# Editing a helical minibinder against a Thomasclavelia rubrerythrin-domain protein

A tryptophan on a loop of the target is the landmark of this site, lying beside a helical surface rich in methionine and tyrosine, with charged residues around the rim. The target is a rubrerythrin diiron-binding domain-containing protein from Thomasclavelia, and the binder is a 66-residue minibinder with two helices. All structures and effects on binding described here come from prediction rather than experiment.

Target sequence: MEEYGLMILDNVGGMDSKVSTISQYMYNYIIIDDSFRELKTLFLDMAKDEMKHLNILMTLALTLNMNPRWWTCLNDQCCYWSPSYLNYSRQITNIIINALEMEYKMINKLLYQVNIIDDPKIISILNQIIYDNKKHITLLKKWETKLVR

Starting binder: GKETLEEKIDEVLEVFDEEMGKLLKDAKKYLDKNSSPEEAEEAIGELKREMKNWKKQLIDVFEKAN

Folding the sequences together gives this model.
């Protein structure tokens, strides 16, 4: 129970976390040139998805008796989220590659948690988030193909 | 045509505020049922301060990106 709460909290405020993806996708929206309006819209829409995931995860953390601040406490100490976790590249190809890496890292972490956690309600929540993040990867890969040529 | 940097920042922060408003409302409802009024108010205050600090950090980042 407490172990599950610590894992959920890591998804909130850890290095590979929803606060990280929200912040990163908002940054990407701001710095991508306006001539790429469709790509900018994709990042804003993905940020909205990540905010909904953050809400679900913080609410879940509360029900697991965690203080749902934007931190991670897995290793006997709590570390607050930091903007140093972000990638500040301004090149579109690097922006897309980084976004893909963030989505893959999150999915891999969530799949590991689904394998360990023995609570059907938590598993269902994490699987919904994984499903959404896989849709993000599909969209990002289409852009990777367009721009890497 | 083109949005200014301030307009872009305002747009993303409005989206964030809307979603976090929903979170704070749900968190308050849960905390009111499961803690003392003083503990609930303190917890909500901590979350609000954290979100305010995050906004300040990211506004600095967003402004320097341009």

The binder's first helix runs past the target's Tyr29, Met51 and Met58. Its second helix meets the loop tryptophan, Trp70, and continues toward Tyr27. Each mutant is made from the working design, the best so far, and compared with it.

## I9L

The binder's Ile9, in the first helix, only grazes the target's Ile30. With leucine here, predicted affinity is about the same, and the edit is left behind. Leu9 does rest more fully against Ile30, but that extra contact apparently counts for little.

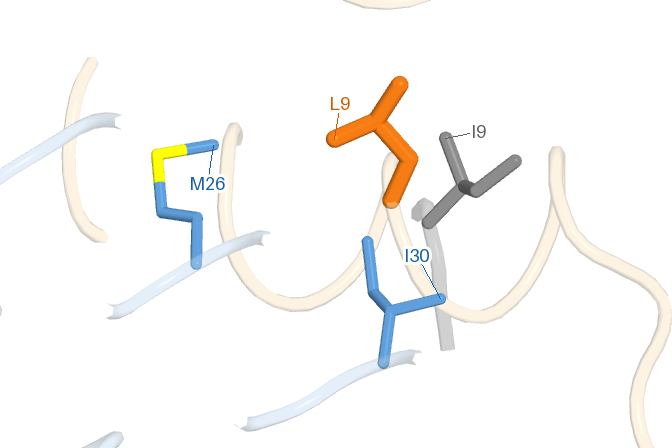
I9L near the target's Met26 and Ile30, with the old side chain in gray, the new one in orange and target residues in blue. Throughout, dashed lines are the polar contacts of just the one model drawn; a bond that most other predictions lack is treated as absent in the text.

## F62Y

Phe62, in the binder's second helix, lies against the target's Met26, Tyr27 and Ile30. The tyrosine mutant is predicted to bind about equally well, so phenylalanine stays. The ring keeps its neighbors and adds a hydrogen bond to the backbone of the target's Ser23, which may only repay the cost of taking a hydroxyl out of water.

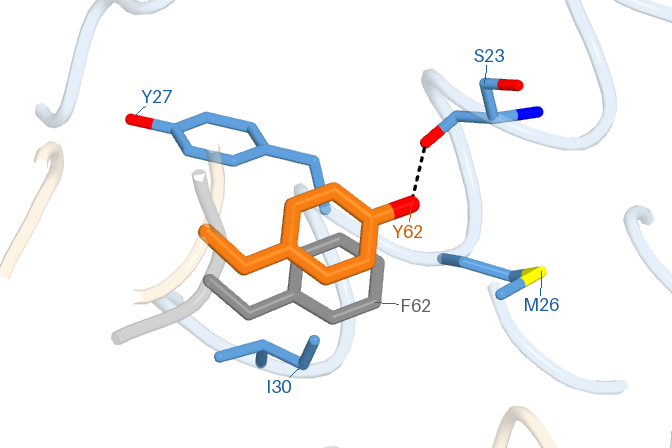
F62Y with the target's Ser23, Met26, Tyr27 and Ile30.

## L23K

Leu23 sits midway along the binder's first helix, against the target's Asn55 and Met58. Lysine is expected to reduce affinity sharply and is not kept. It still reaches Asn55 but loses Met58, suggesting that a charged side chain is a poor cover for this methionine.

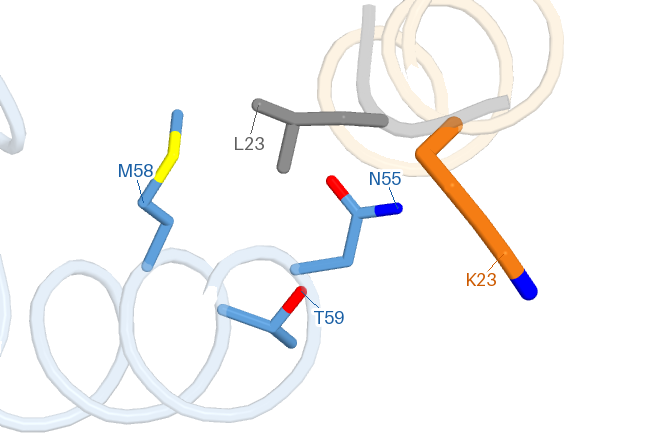
L23K with the target's Asn55, Met58 and Thr59.

## F62G

This edit removes the binder's Phe62 ring from the target's Met26, Tyr27 and Ile30. The mutant is expected to be a much weaker binder and is discarded. Glycine retains only a faint contact with Ile30 and also favors helices poorly. Since tyrosine is tolerated, the aromatic bulk is probably what matters.

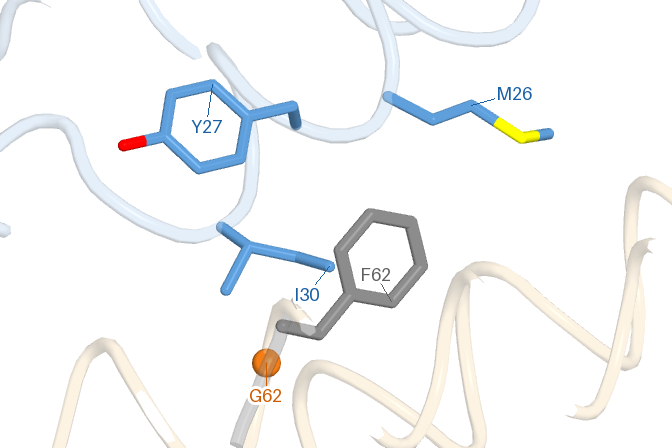
F62G with the target's Met26, Tyr27 and Ile30.

## Y30L

The binder's Tyr30, late in the first helix, leans on the target's Leu62 and Thr63. Leucine leaves predicted affinity essentially unchanged, and tyrosine is retained. Leu30 covers the same residues, so a sizeable nonpolar side chain seems sufficient, with or without a ring.

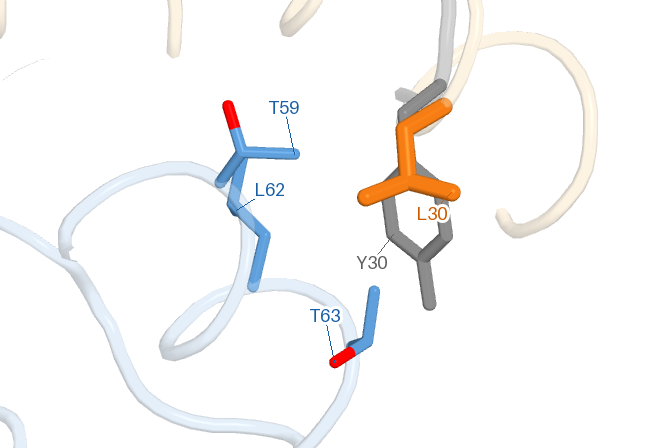
Y30L with the target's Thr59, Leu62 and Thr63.

## E11V

Glu11, in the binder's first helix, lies against the target's Tyr29 and hydrogen-bonds to it. Valine is expected to enhance affinity, and this mutant becomes the working design. The hydrogen bond goes, but Val11 keeps the packing, and the binder's Lys8 now meets Tyr29 too. A small nonpolar group may suit this ring better than a carboxylate that must shed water to approach it.

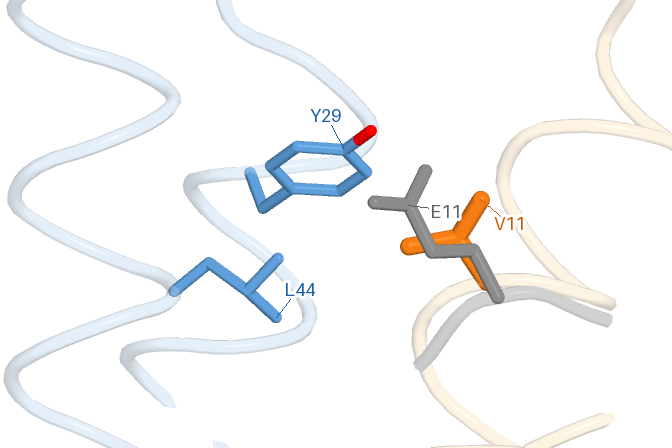
E11V with the target's Tyr29 and Leu44.

## K22D

The binder's Lys22, also in the first helix, makes only glancing contact with the target's Asn55. Reversing its charge is predicted to stabilize the complex, so Asp22 joins Val11 in the working design.

The aspartate is just as peripheral, but salt bridges appear elsewhere, from the binder's Glu19 to the target's Lys52 and from the binder's Glu46 to the target's Arg69. The benefit may be indirect, with a more negative helix face suiting the region around Lys52.

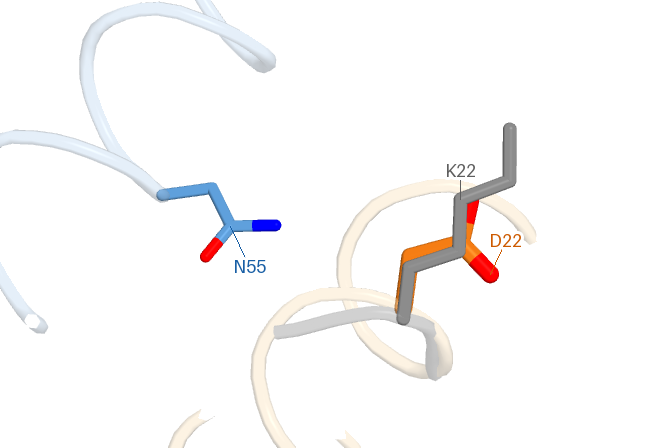
K22D beside the target's Asn55.

## A27Y

Ala27, in the binder's first helix, just brushes the target's Leu62. The tyrosine mutant is predicted to bind worse and is set aside. The new ring reaches the target's Leu62 and Pro68, but the binder's Glu19 loses its salt bridge and its Leu23 parts from the target's Leu54. The added bulk may nudge the helix out of its preferred seat.

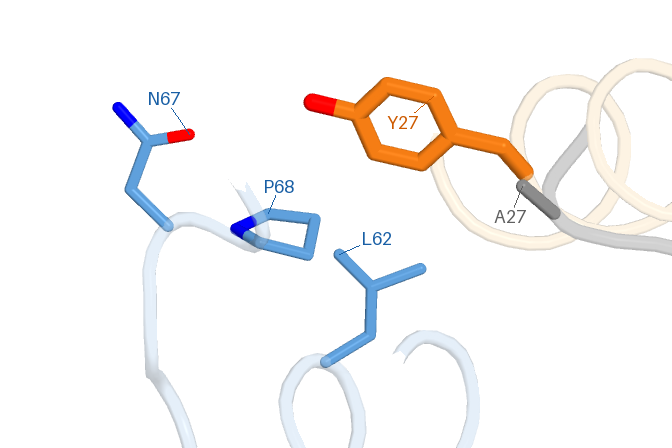
A27Y with the target's Leu62, Asn67 and Pro68.

## N66D

Asn66, the binder's C-terminal residue, scarcely touches the target's Arg90. Aspartate is expected to have little effect on affinity and is not adopted. No salt bridge forms despite the opposite charges, perhaps because the chain end is too loosely held.

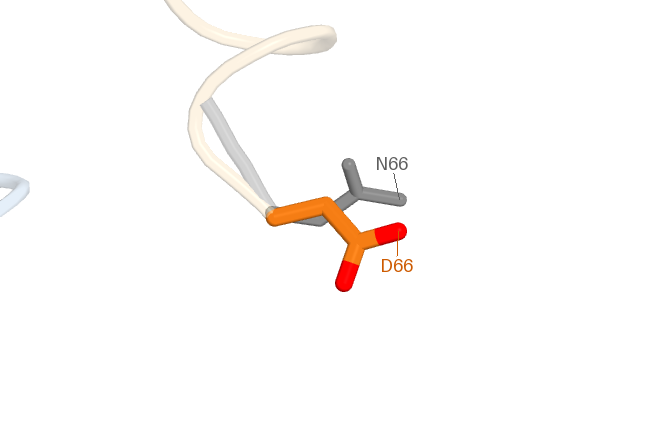
N66D, with no target residue close enough to be drawn.

## L23E

In the working design, the binder's Leu23 nestles against the target's Leu54, Asn55 and Met58. Glutamate is predicted to destabilize the complex severely, and leucine stays. Glu23 keeps Asn55 and Met58 but loses Leu54, and the hydrogen bond from the binder's Asp26 to Asn55 breaks. Taken with the lysine mutant, this suggests that the patch resists charge of either sign.

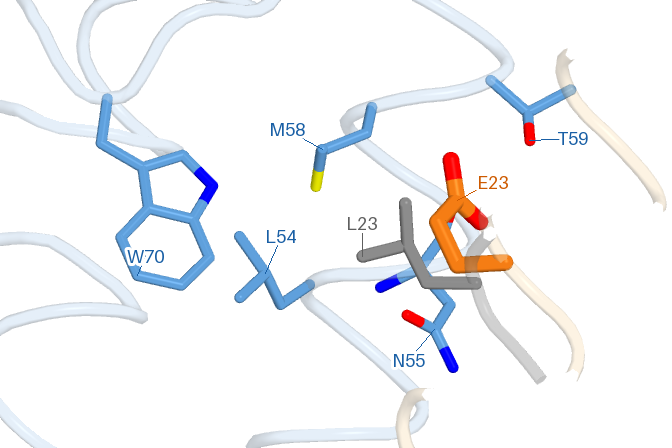
L23E with the target's Leu54, Asn55, Met58, Thr59 and Trp70.

## L47D

Leu47, in the binder's second helix, rests on the target's Pro68 and Trp70. A large drop in affinity is expected with aspartate, so the edit is dropped. Asp47 loses Trp70 and only skims the target's Met58 and Pro68. The likely cost is both the lost packing and a charge stranded among nonpolar groups.

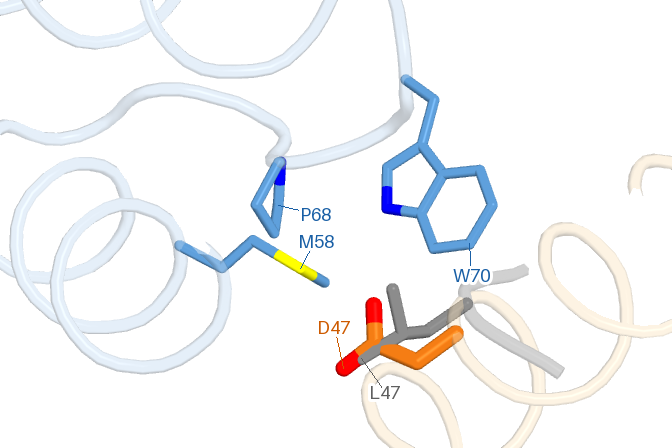
L47D with the target's Met58, Pro68 and Trp70.

## W54M

From the second helix, the binder's Trp54 spans the target's Val19, Ile22, Leu54, Trp70 and Trp81, and hydrogen-bonds to its Ser23. The methionine mutant is expected to be a weaker binder and is not carried forward. Met54 holds on to the target's tryptophans but gives up the rest. A slender chain presumably cannot fill the space of an indole, and it has no ring NH to offer the serine.

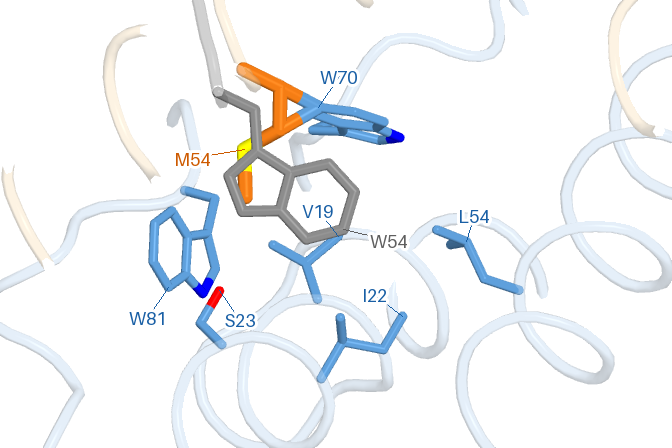
W54M with the target's Val19, Ile22, Ser23, Leu54, Trp70 and Trp81.

## L58K

The binder's Leu58, one turn beyond its Trp54, sits against the target's Ser23. With lysine, the design is predicted to bind far worse, and leucine is kept. The mutant yields no reliable bound arrangement, so its contacts cannot be read. Burying a charge between the binder's Trp54 and Phe62 is a plausible cause.

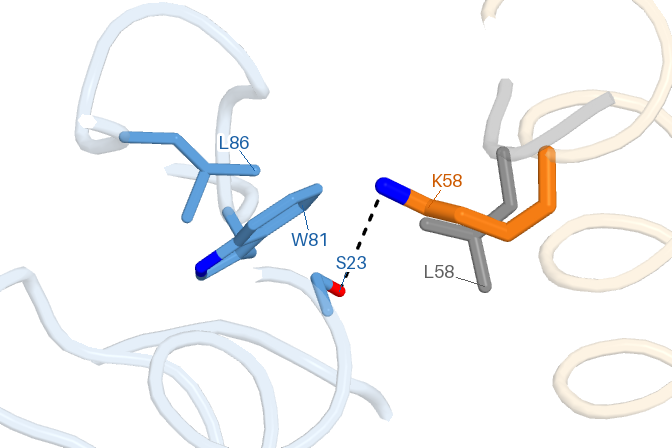
L58K with the target's Ser23, Trp81 and Leu86.

## L23Y

Here a large, uncharged ring replaces the binder's Leu23 against the target's Leu54, Asn55 and Met58. The edit is expected to reduce affinity, though less than either charged replacement, and is not kept. Tyr23 retains Asn55 and Met58 and reaches the target's Thr59, but misses Leu54. The binder's Glu19 and Asp26 also lose their polar links. The position seems to favor leucine's compact shape as well as its nonpolar character.

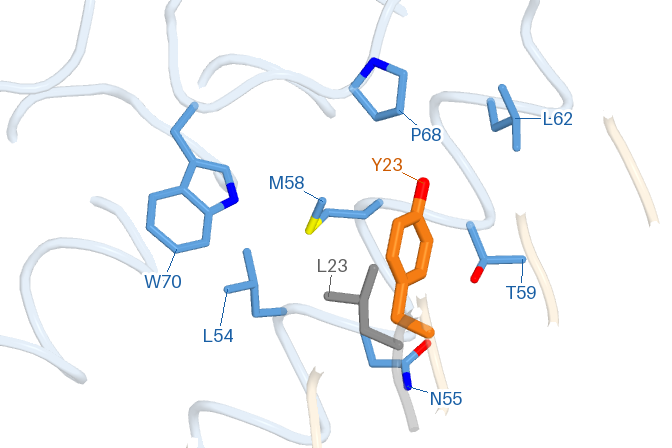
L23Y with the target's Leu54, Asn55, Met58, Thr59 and Trp70.

## K8W

Lys8, early in the binder's first helix, lies on the target's Tyr29 and Ile30 and forms a salt bridge with its Asp34, although the target's like-charged Lys40 is close. Tryptophan is predicted to destabilize the complex greatly, so lysine remains. Trp8 lies against Tyr29, Ile30 and Lys40, but the salt bridge is gone. Pairing with Asp34 is probably worth more than added nonpolar surface, and the bulk may also disturb the fit.

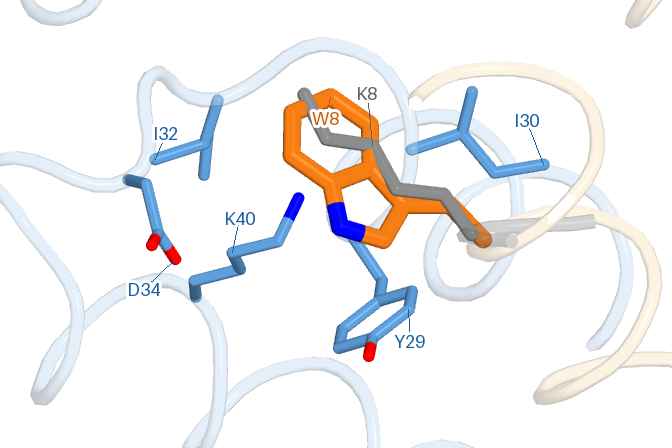
K8W with the target's Tyr29, Ile30, Ile32, Asp34 and Lys40.

## E3M

Glu3, in the binder's N-terminal loop, now sits near the like-charged Asp34 of the target. The methionine mutant is predicted to bind worse and is passed over. Met3 removes the repulsion and makes a backbone hydrogen bond with Asp34, so the local contacts do not explain the result. Farther away, the binder's Leu47 and Trp54 lose some packing, though the connection is uncertain.

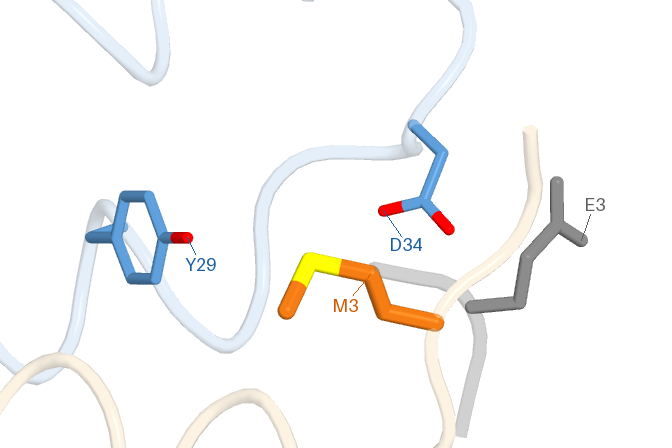
E3M with the target's Tyr29 and Asp34.

## L5H

Leu5, near the start of the binder's first helix, is barely within reach of the target's Ile30. The histidine mutant is expected to be a stronger binder and becomes the working design, carrying Val11 and Asp22 with it. His5 is no more engaged than the leucine was. At a distance, the binder's Glu46 gains the target's Pro68 and its Gln57 gains the target's Trp81, but the contacts offer no clear mechanism.

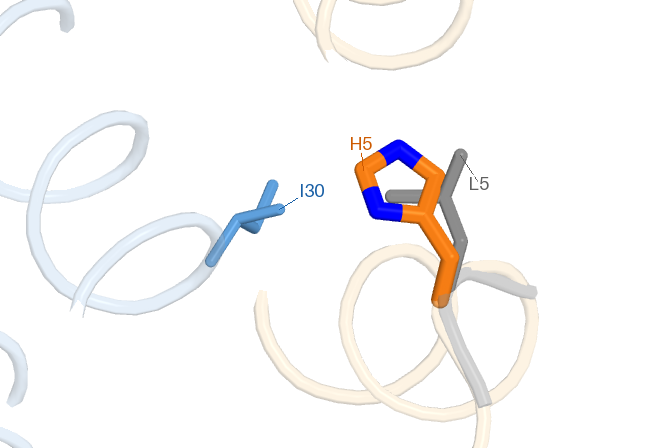
L5H near the target's Ile30.

## V61I

The binder's Val61, late in the second helix, touches the target's Tyr27 and Tyr88. Isoleucine is predicted to leave the complex about as stable as before, so valine stays. Ile61 also reaches the target's Pro83, while the binder's Trp54 loses the target's Trp81, and the changes may cancel.

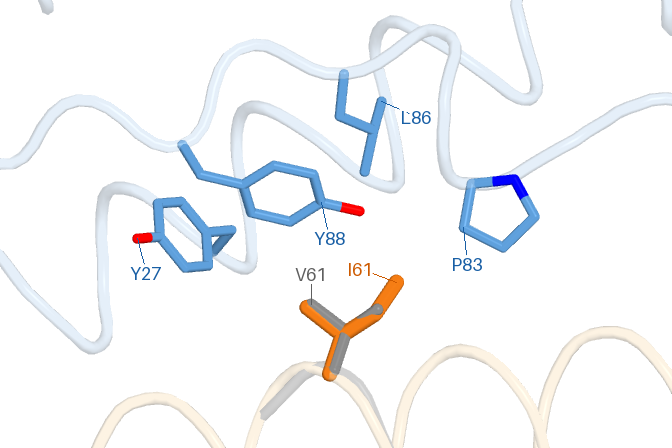
V61I with the target's Tyr27, Pro83, Leu86 and Tyr88.

## L23Y with His5 in place

Tyrosine again replaces the binder's Leu23 against the target's Leu54, Asn55 and Met58, now in the design carrying His5. This mutant too is expected to be a weaker binder, and leucine is retained. The ring again trades the target's Leu54 for Thr59, and the binder's Asp26 loses its hydrogen bond to Asn55. The repeat supports a poor fit at the position itself.

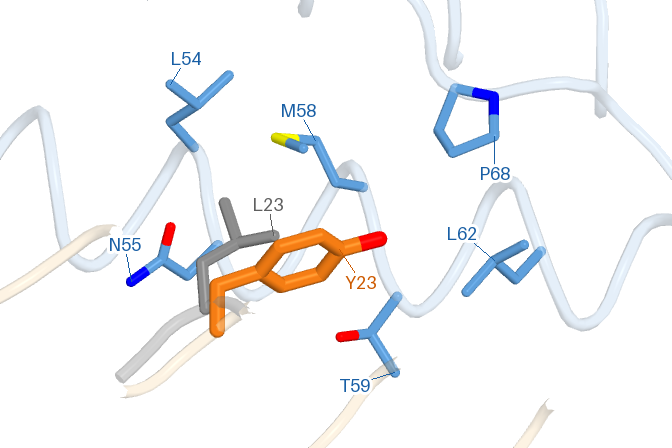
L23Y with the target's Leu54, Asn55, Met58, Thr59, Leu62 and Pro68.

## The resulting design

The best design is L5H+E11V+K22D. It is predicted to bind far better than the starting binder, and its interface is modelled with confidence.

Final binder: GKETHEEKIDVVLEVFDEEMGDLLKDAKKYLDKNSSPEEAEEAIGELKREMKNWKKQLIDVFEKAN

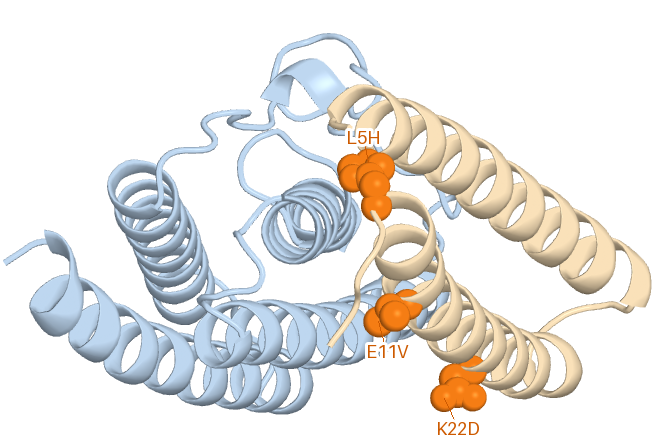
The whole final complex, with the target in pale blue, the binder in pale orange and the side chains that differ from the start as orange spheres.

## What this target wants from a binder

The predictions favor a nonpolar core carried by binder positions 23, 47, 54, 58 and 62. Leucine suits position 23 against the target's Leu54 and Met58, position 47 against its Pro68 and Trp70, and position 58 against its Ser23. Position 54 prefers tryptophan to methionine, probably for its breadth and its hydrogen bond. Position 62 takes either phenylalanine or tyrosine over the target's Met26, Tyr27 and Ile30.

At the rim, the predictions favor Lys8 paired with the target's Asp34, valine at position 11 against the target's Tyr29, and aspartate over lysine at position 22. Histidine at position 5 and glutamate at position 3 are also preferred, for unclear reasons. Binder positions 9, 30, 61 and 66 tolerate the substitutions tried without a predicted gain.

The edits to avoid are those that put charge at binder positions 23, 47 or 58, shrink the rings at 54 or 62, or introduce large aromatics at 8, 23 or 27. Touching more of this target does not by itself improve predicted affinity.